# Side-chain changes in a minibinder against a FimD/PapC C-terminal domain

The target is a FimD/PapC C-terminal domain-containing protein from *Escherichia coli*.

Target sequence: MGNSIDVEKNISSVVPTQGALVRANFDTRIGVRALITVTQGGKPVPFGSLVRENSTGITSMVGDDGQVYLSGAPLPGELLVQWGDGANSRCIAHYVLPKQSLQQAVTVISAVCTHPGS

Starting binder: SRRRREELRRLFEQIRQQFREAIKSGNYLEIIVTFMQLIQVIFRSGGNSENWKILLREIRSGKLSKRIRRKLLRYWRRGVRFFRRRARRRAQ

Folding the sequences together gives this model.
């Protein structure tokens, strides 16, 4: 219970059990940290592709082996992955981070990226 | 606004220290993750190119193996190109 303290109005800042953990995440890490390996047709999406998470607008890029690193990722999310301007140079990957991601340093998952409209 | 930009600057510095700690500990996953977090913060900063220069200095001065340094430089170069294209089209 976070009464008499400003913890809950600032996302659990001073509540003895919850506030300390939430403040640490706010100060040193922005929300959930995820490493999402993204593949299309069994192949990694191209290195250097643009990645945008639809609901948050979080922007990142694809690293080696289709790996996308996100900070502040929503638990369910949608990634637009784009490596060119044509319709055949993009795909959409849906992912769901497990609830335990809120307590993990980095959550590692995979996601399948498919052509929009297929 | 100015308060949001200052918060992102502080966040960049905090993650930068975590990146340095990851290098000292030799924790490969944390090195890559903190590096990519720095890139993500730069993308959110909307036109602050000084942080790209700071990041390059961290790559060059860090006690990294040649293989890891080359990998981070490759990521850095791609991030800079992506950032410049996005900045020209949309200011953010």
């Amino acid at each position: 219970m976070g009464n008499s303290i400003d913890v809950e109005k600032n996302i659990s800042s001073v509540v003895p059990t919850q506030g300390a953990l939430v403040r640490a995440n706010f100060d040193t890490r922005i929300g959930v940290r995820a490493l999402i390996t993204v593949t299309q047709g069994g192949k990694p999406v191209p290195f250097g592709s643009l990645v945008r998470e639809n609901s948050t607008g979080i922007t990142s890029m694809v690293g080696d082996d289709g790996q996308v690193y996100l900070s502040g990722a929503p638990l369910p999310g949608e990634l637009l992955v784009q490596w060119g301007d044509g319709a055949n140079s993009r795909c959409i990957a849906h992912y769901v981070l497990p609830k335990q991601s809120l307590q993990q340093a980095v959550t590692v998952i995979s996601a399948v990226c498919t052509h929009p409209g297929s | 606004s100015r308060r949001r930009r200052e918060e992102l600057r502080r966040l960049f510095e905090q993650i930068r220290q975590q990146f340095r700690e990851a290098i000292k500990s030799g924790n490969y996953l944390e090195i890559i993750v903190t590096f990519m977090q720095l890139i993500q913060v730069i993308f959110r900063s909307g036109g602050n190119s000084e942080n790209w220069k700071i990041l390059l200095r961290e790559i060059r001065s860090g006690k990294l193996s040649k293989r890891i340094r080359r990998k981070l430089l490759r990521y850095w170069r791609r991030g800079v190109r992506f950032f410049r294209r996005r900045a020209r089209r949309r200011a953010q």

All structures and binding outcomes here are computed predictions, not assay results.

## Arg74Tyr

In the Arg74Tyr mutant, the binder's predicted hold on the target is much weaker. Arg74, in helix 4, lies against target Phe47 and forms a salt bridge with target Asp64. Tyrosine yields no reliable pose, so its contacts cannot be read, but a rigid ring may fit poorly here.

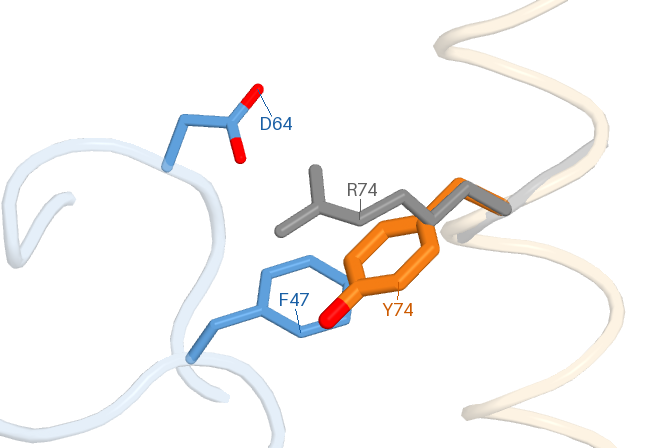
Arg74Tyr beside target Phe47 and Asp64, with the old side chain gray, the new one orange and target residues blue. Throughout, dashed lines are the polar contacts of just the one model drawn; some don't hold up in repeat predictions, and the text doesn't count them.

## Phe82Asp

With Phe82Asp, the modelled bond with the target is far weaker than in the running best. Phe82, in helix 4, rests on target Leu50, whereas the mutant cannot be placed with confidence. A carboxylate is probably costly against this nonpolar surface.

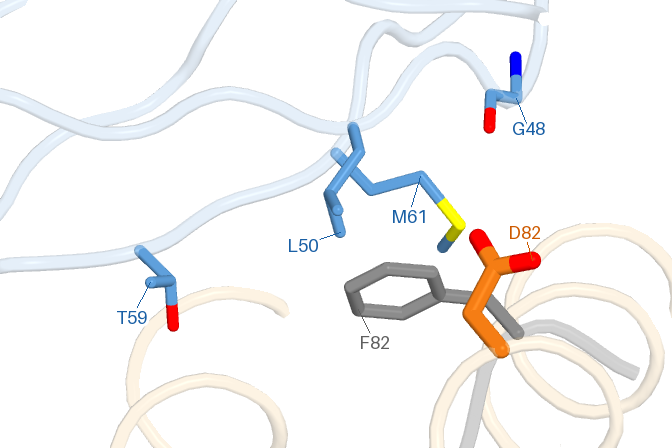
Phe82Asp near target Leu50 and Met61.

## Leu11Met

Against the target, Leu11Met makes for an essentially unchanged binder in the prediction. Leu11, in helix 1, only grazes target Asp27, and methionine finds no lasting partner, suggesting a peripheral position.

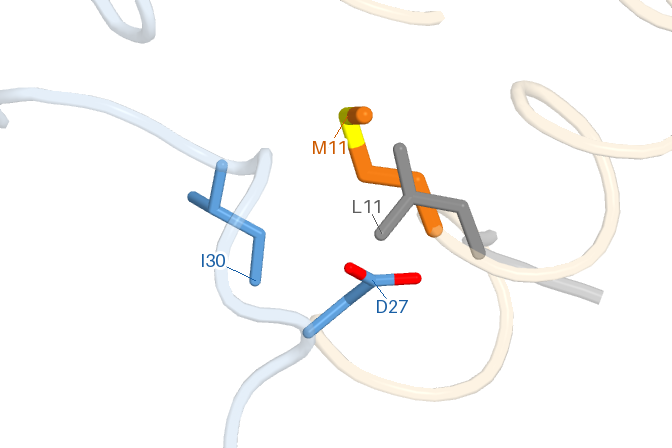
Leu11Met near target Asp27 and Ile30.

## Glu30Lys

Predicted binding goes down with Glu30Lys. Glu30, in helix 2, pairs with target Arg33, while lysine makes no stable contact. The pose shifts, and binder Gln37 also loses Arg33. Removing the complementary charge is the likely cause, perhaps compounded by repulsion.

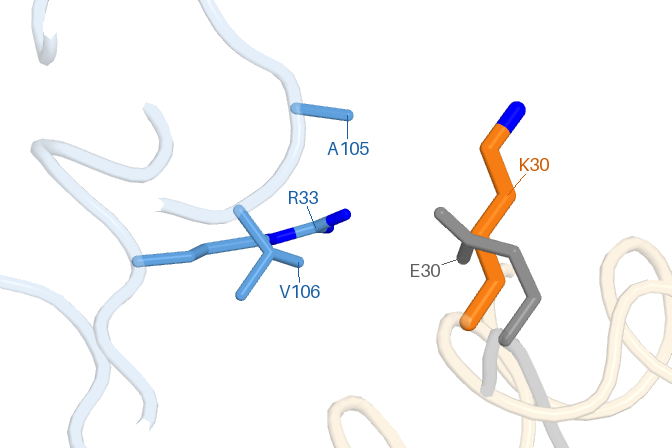
Glu30Lys beside target Arg33.

## Gln37Ser

In the Gln37Ser mutant, the binder's computed hold is about the same. Gln37, in helix 2, hydrogen-bonds to target Arg33 and Ser71. The shorter serine merely brushes Ser71 in a shifted pose, so those bonds appear dispensable.

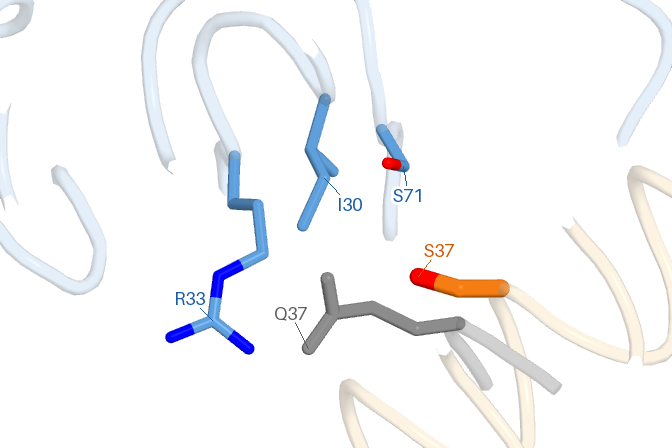
Gln37Ser near target Arg33 and Ser71.

## Gln37His

With Gln37His, the predicted bond is stronger than in the running best, and the change is kept. Histidine gives up target Arg33 but packs against and hydrogen-bonds to both Tyr69 and Ser71, while binder Ile32 leaves Tyr69. A flat, polar ring plausibly suits these hydroxyl-bearing neighbours.

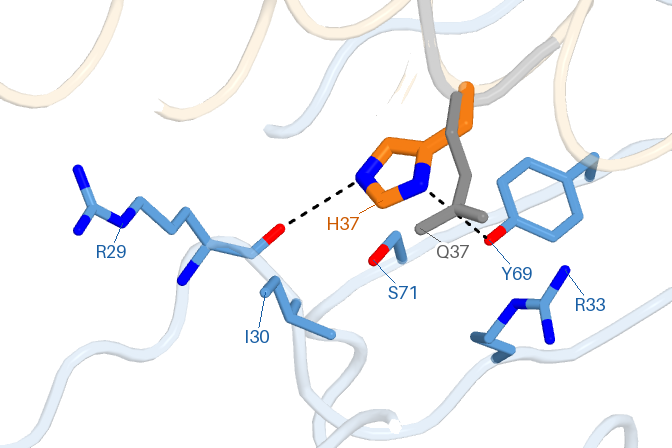
Gln37His among target Arg33, Tyr69 and Ser71.

## Arg74Phe

Arg74Phe is predicted to make a far worse binder. Arginine's contacts with target Phe47 and Asp64 again give way to an unreliable pose. Since phenylalanine fares like tyrosine, the trouble probably lies in the ring they share.

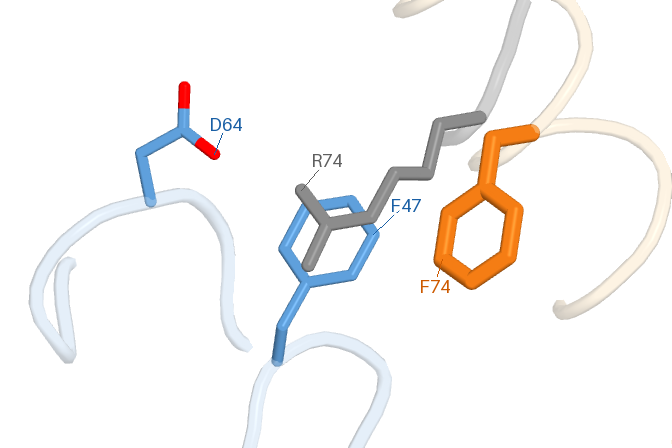
Arg74Phe beside target Phe47 and Asp64.

## Leu29Ile

Modelled binding falls with Leu29Ile. Leu29, in helix 2, makes only glancing contact with target Leu35, whereas isoleucine packs against target Val106. These contacts do not explain the decline.

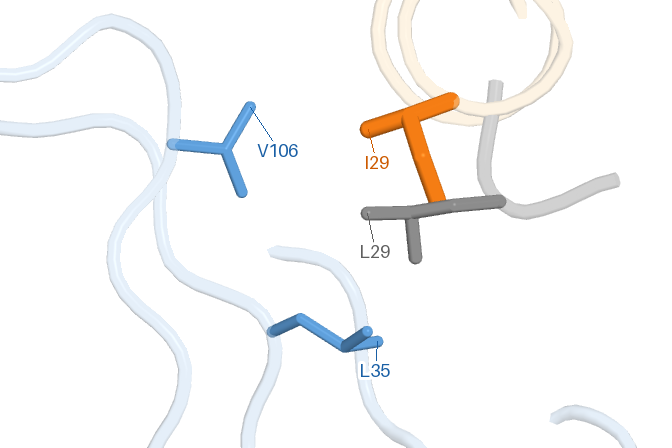
Leu29Ile near target Leu35 and Val106.

## Gln40Asn

In the Gln40Asn mutant, the binder's predicted hold is much stronger, and the change carries forward. Gln40, in helix 2, contacts target Ile58 and Ser71, bonding to the latter's backbone. Asparagine, one methylene shorter, instead hydrogen-bonds to target Ser60 and the Met61 backbone.

The pose shifts: binder Leu29 gains target Val108, and binder Val33 and Met36 gain target Leu35. Met36 leaves target Met61, and binder His37 loses both hydrogen bonds. The shorter amide may let the helix settle more favorably against the target's strands.

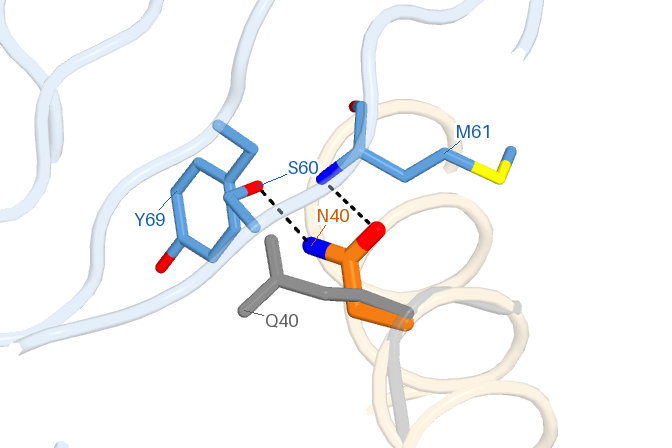
Gln40Asn with target Ser60, Met61 and Tyr69.

## Phe43Met, Tyr75Arg and Arg78Ile

With Phe43Met, Tyr75Arg and Arg78Ile together, the computed bond is far weaker than in the running best. The pose shifts, though binder position 43, in helix 2, stays on target Met61. In helix 4, position 75 loses target Phe47 and Gly63, retaining only Asp64, and position 78 keeps Phe47 but forfeits a salt bridge to Asp64. Less aromatic packing and the missing charge pair could both matter, but their effects cannot be separated.

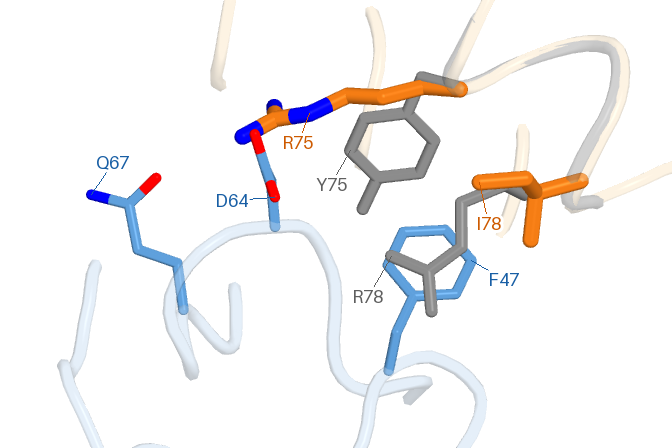
Tyr75Arg and Arg78Ile near target Phe47, Asp64 and Gln67.

## Met36Tyr, Tyr75Ile and Gly79Phe

Met36Tyr, Tyr75Ile and Gly79Phe make for a better predicted binder, and all three enter the running best. Met36, in helix 2, lies on target Leu35 and Gln67 through Tyr69. Tyrosine instead meets Gly63 and Gln67 and hydrogen-bonds to the Asp64 backbone. In helix 4, Ile75 keeps only target Asp64, while Phe79 covers target Phe47, Met61 and Gly63, where glycine scarcely reached Phe47.

In the shifted pose, binder Asn40 also bonds to the target's Tyr69 backbone, and binder Phe43 and Phe82 gain target Leu50 and Met61, respectively. Phe79 seems to take over the surface that Tyr75 vacates, although this mutant cannot apportion the credit.

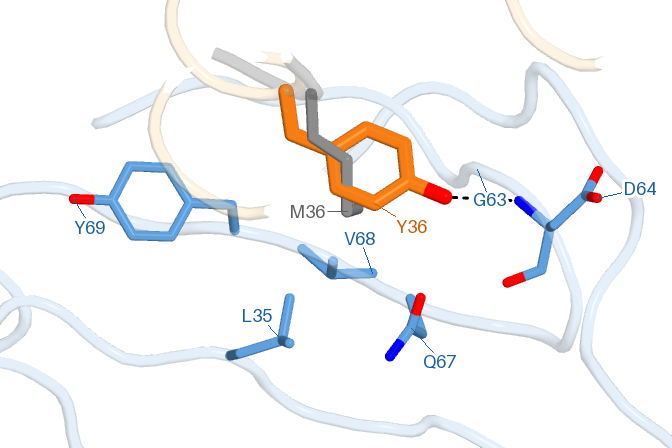
Met36Tyr near target Gly63, Asp64 and Gln67.

## Tyr36Asn

Predicted binding drops with Tyr36Asn. Asparagine trades target Gly63, Gln67 and the Asp64 backbone bond for contact with Tyr69. Binder Asn40 loses its bond to target Met61, though binder Phe82 gains target Phe47. Asparagine is probably too short to stand in for tyrosine.

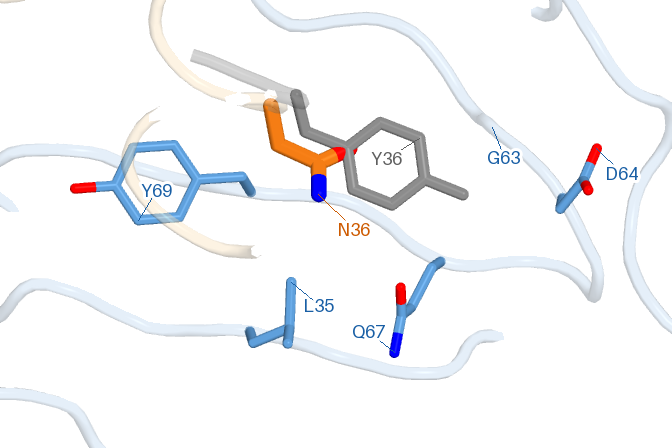
Tyr36Asn near target Gly63, Asp64, Gln67 and Tyr69.

## Arg74Gln

In the Arg74Gln mutant, the binder's modelled hold is essentially unchanged. Glutamine loses the salt bridge to target Asp64 and finds no regular partner, while binder Tyr36 gains contact with target Leu35 and a hydrogen bond to Gln67. The bridge thus seems optional here, perhaps because binder Arg78 also pairs with Asp64 in the running best. This fits the idea that the aromatic replacements suffered from their shape, though they were made in earlier designs.

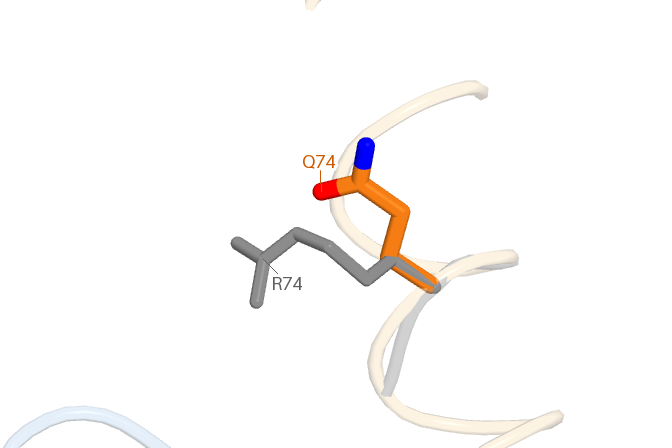
Arg74Gln, with no target residue close enough to be drawn.

## Tyr36Trp, Phe79Tyr and Phe82Tyr

With Tyr36Trp, Phe79Tyr and Phe82Tyr, the predicted bond is much weaker than in the running best. Trp36 contacts target Leu35, Gly63 and Tyr69 but lacks the Asp64 backbone bond. Tyr79 loses target Gly63, while Tyr82 adds target Phe47 and a bond to the Gly48 backbone.

As the pose shifts, binder Phe43 gains target Ser60, but binder Leu29, Val33 and Asn40 lose their links to target Val108, Leu35 and Met61, respectively. The larger rings may together unseat helix 2, with no single change identifiable as the cause.

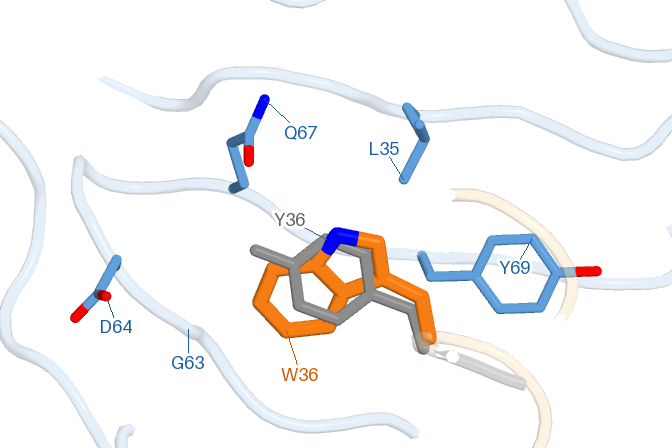
Tyr36Trp near target Leu35, Gly63, Asp64 and Tyr69.

## Glu30Ser

Glu30Ser makes for a worse binder in the prediction. Serine loses the salt bridge to target Arg33, which picks up a hydrogen bond from binder Gln18. Because neutral serine and positive lysine both fall short, the acid itself appears to be what matters.

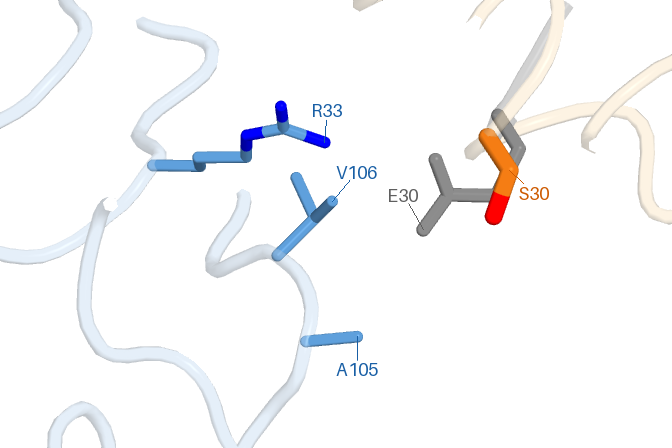
Glu30Ser beside target Arg33.

## Gln14Glu, Tyr36Met and His37Gln

Computed binding falls sharply with Gln14Glu, Tyr36Met and His37Gln. Position 14, in helix 1, has no persistent target contact in either form. Met36 exchanges tyrosine's contacts for target Tyr69, and Gln37 moves from packing on Tyr69 to bonding with its backbone and touching Ser71.

The shifted pose breaks binder Glu30's salt bridge and separates binder Val33 from target Leu35. Binder Asn40 swaps target Ser60 for the Thr59 backbone, and binder Gln18 and Val33 reach target Arg33. Undoing two retained changes plausibly disturbs helix 2, but none of the three changes is isolated.

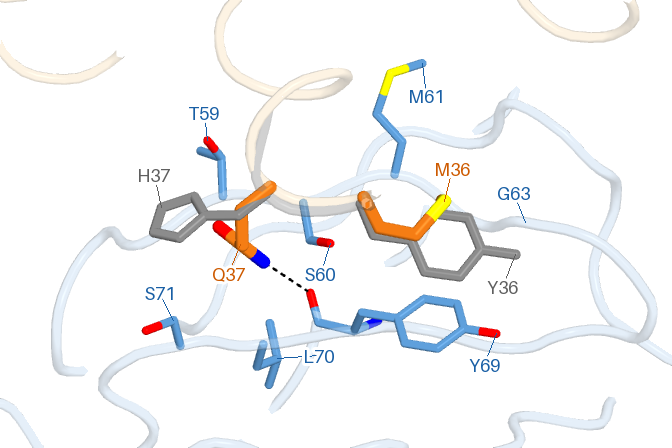
Tyr36Met and His37Gln near target Gly63, Tyr69 and Ser71.

## Tyr36Phe

In the Tyr36Phe mutant, the binder's predicted hold is weaker. Phenylalanine preserves the packing on target Gly63 and Gln67 but cannot hydrogen-bond to the Asp64 backbone. As only the hydroxyl differs, that bond very likely contributes, and every other residue examined at position 36 also lacks it.

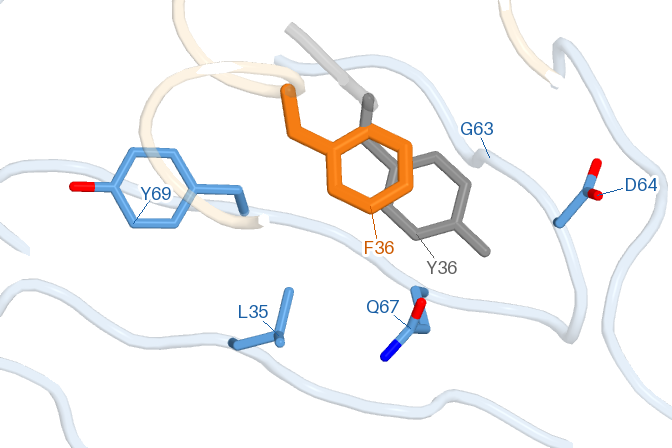
Tyr36Phe beside target Gly63, Asp64 and Gln67.

## Phe43Tyr

With Phe43Tyr, the modelled bond is about as strong as in the running best, and phenylalanine stays. Both rings rest on target Leu50 and Met61, so the added hydroxyl seems tolerated without being useful.

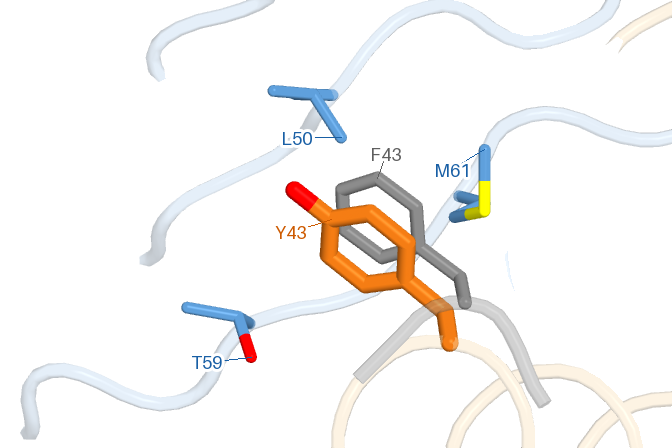
Phe43Tyr against target Leu50 and Met61.

## The final design

The best design overall carries Met36Tyr, Gln37His, Gln40Asn, Tyr75Ile and Gly79Phe. It is predicted to bind far better than the starting binder, with a confidently modelled interface.

Final binder: SRRRREELRRLFEQIRQQFREAIKSGNYLEIIVTFYHLINVIFRSGGNSENWKILLREIRSGKLSKRIRRKLLRIWRRFVRFFRRRARRRAQ

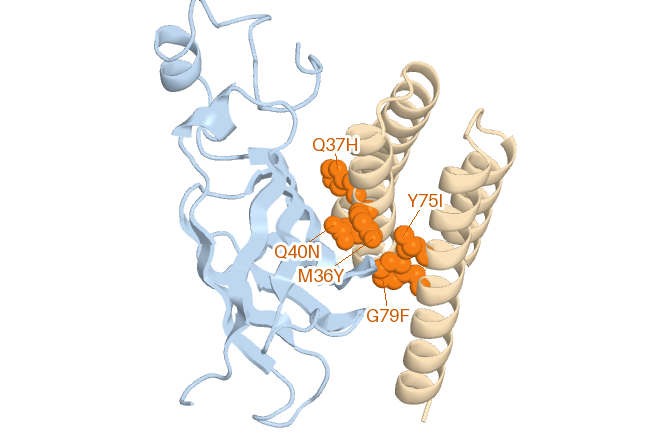
The final complex, with the target pale blue, the binder pale orange and the side chains that differ from the start as orange spheres.

## What the target asks of a binder

Along helix 2, the predictions favor polar groups of the right reach: an acid at position 30 for target Arg33, tyrosine at 36 for the Asp64 backbone, and asparagine at 40 for Ser60 and the Met61 and Tyr69 backbones. Histidine at 37 lies against target Tyr69, while binder Leu29 and Val33 cover the nonpolar surface around target Leu35, Val106 and Val108.

Over target Phe47, Leu50 and Met61, the favored design places aromatic rings: phenylalanine or tyrosine at 43, and phenylalanine at 79, 82 and 83. Binder Ile75 and Arg78 meet target Asp64, and position 74 accepts arginine or glutamine. The individual contributions of positions 75, 78, 79 and 83 remain untested.

The predictions argue against aromatic rings at 74, aspartate at 82, isoleucine at 29, removing the acid at 30 or the hydroxyl at 36, and enlarging the rings at 36, 79 and 82 all at once.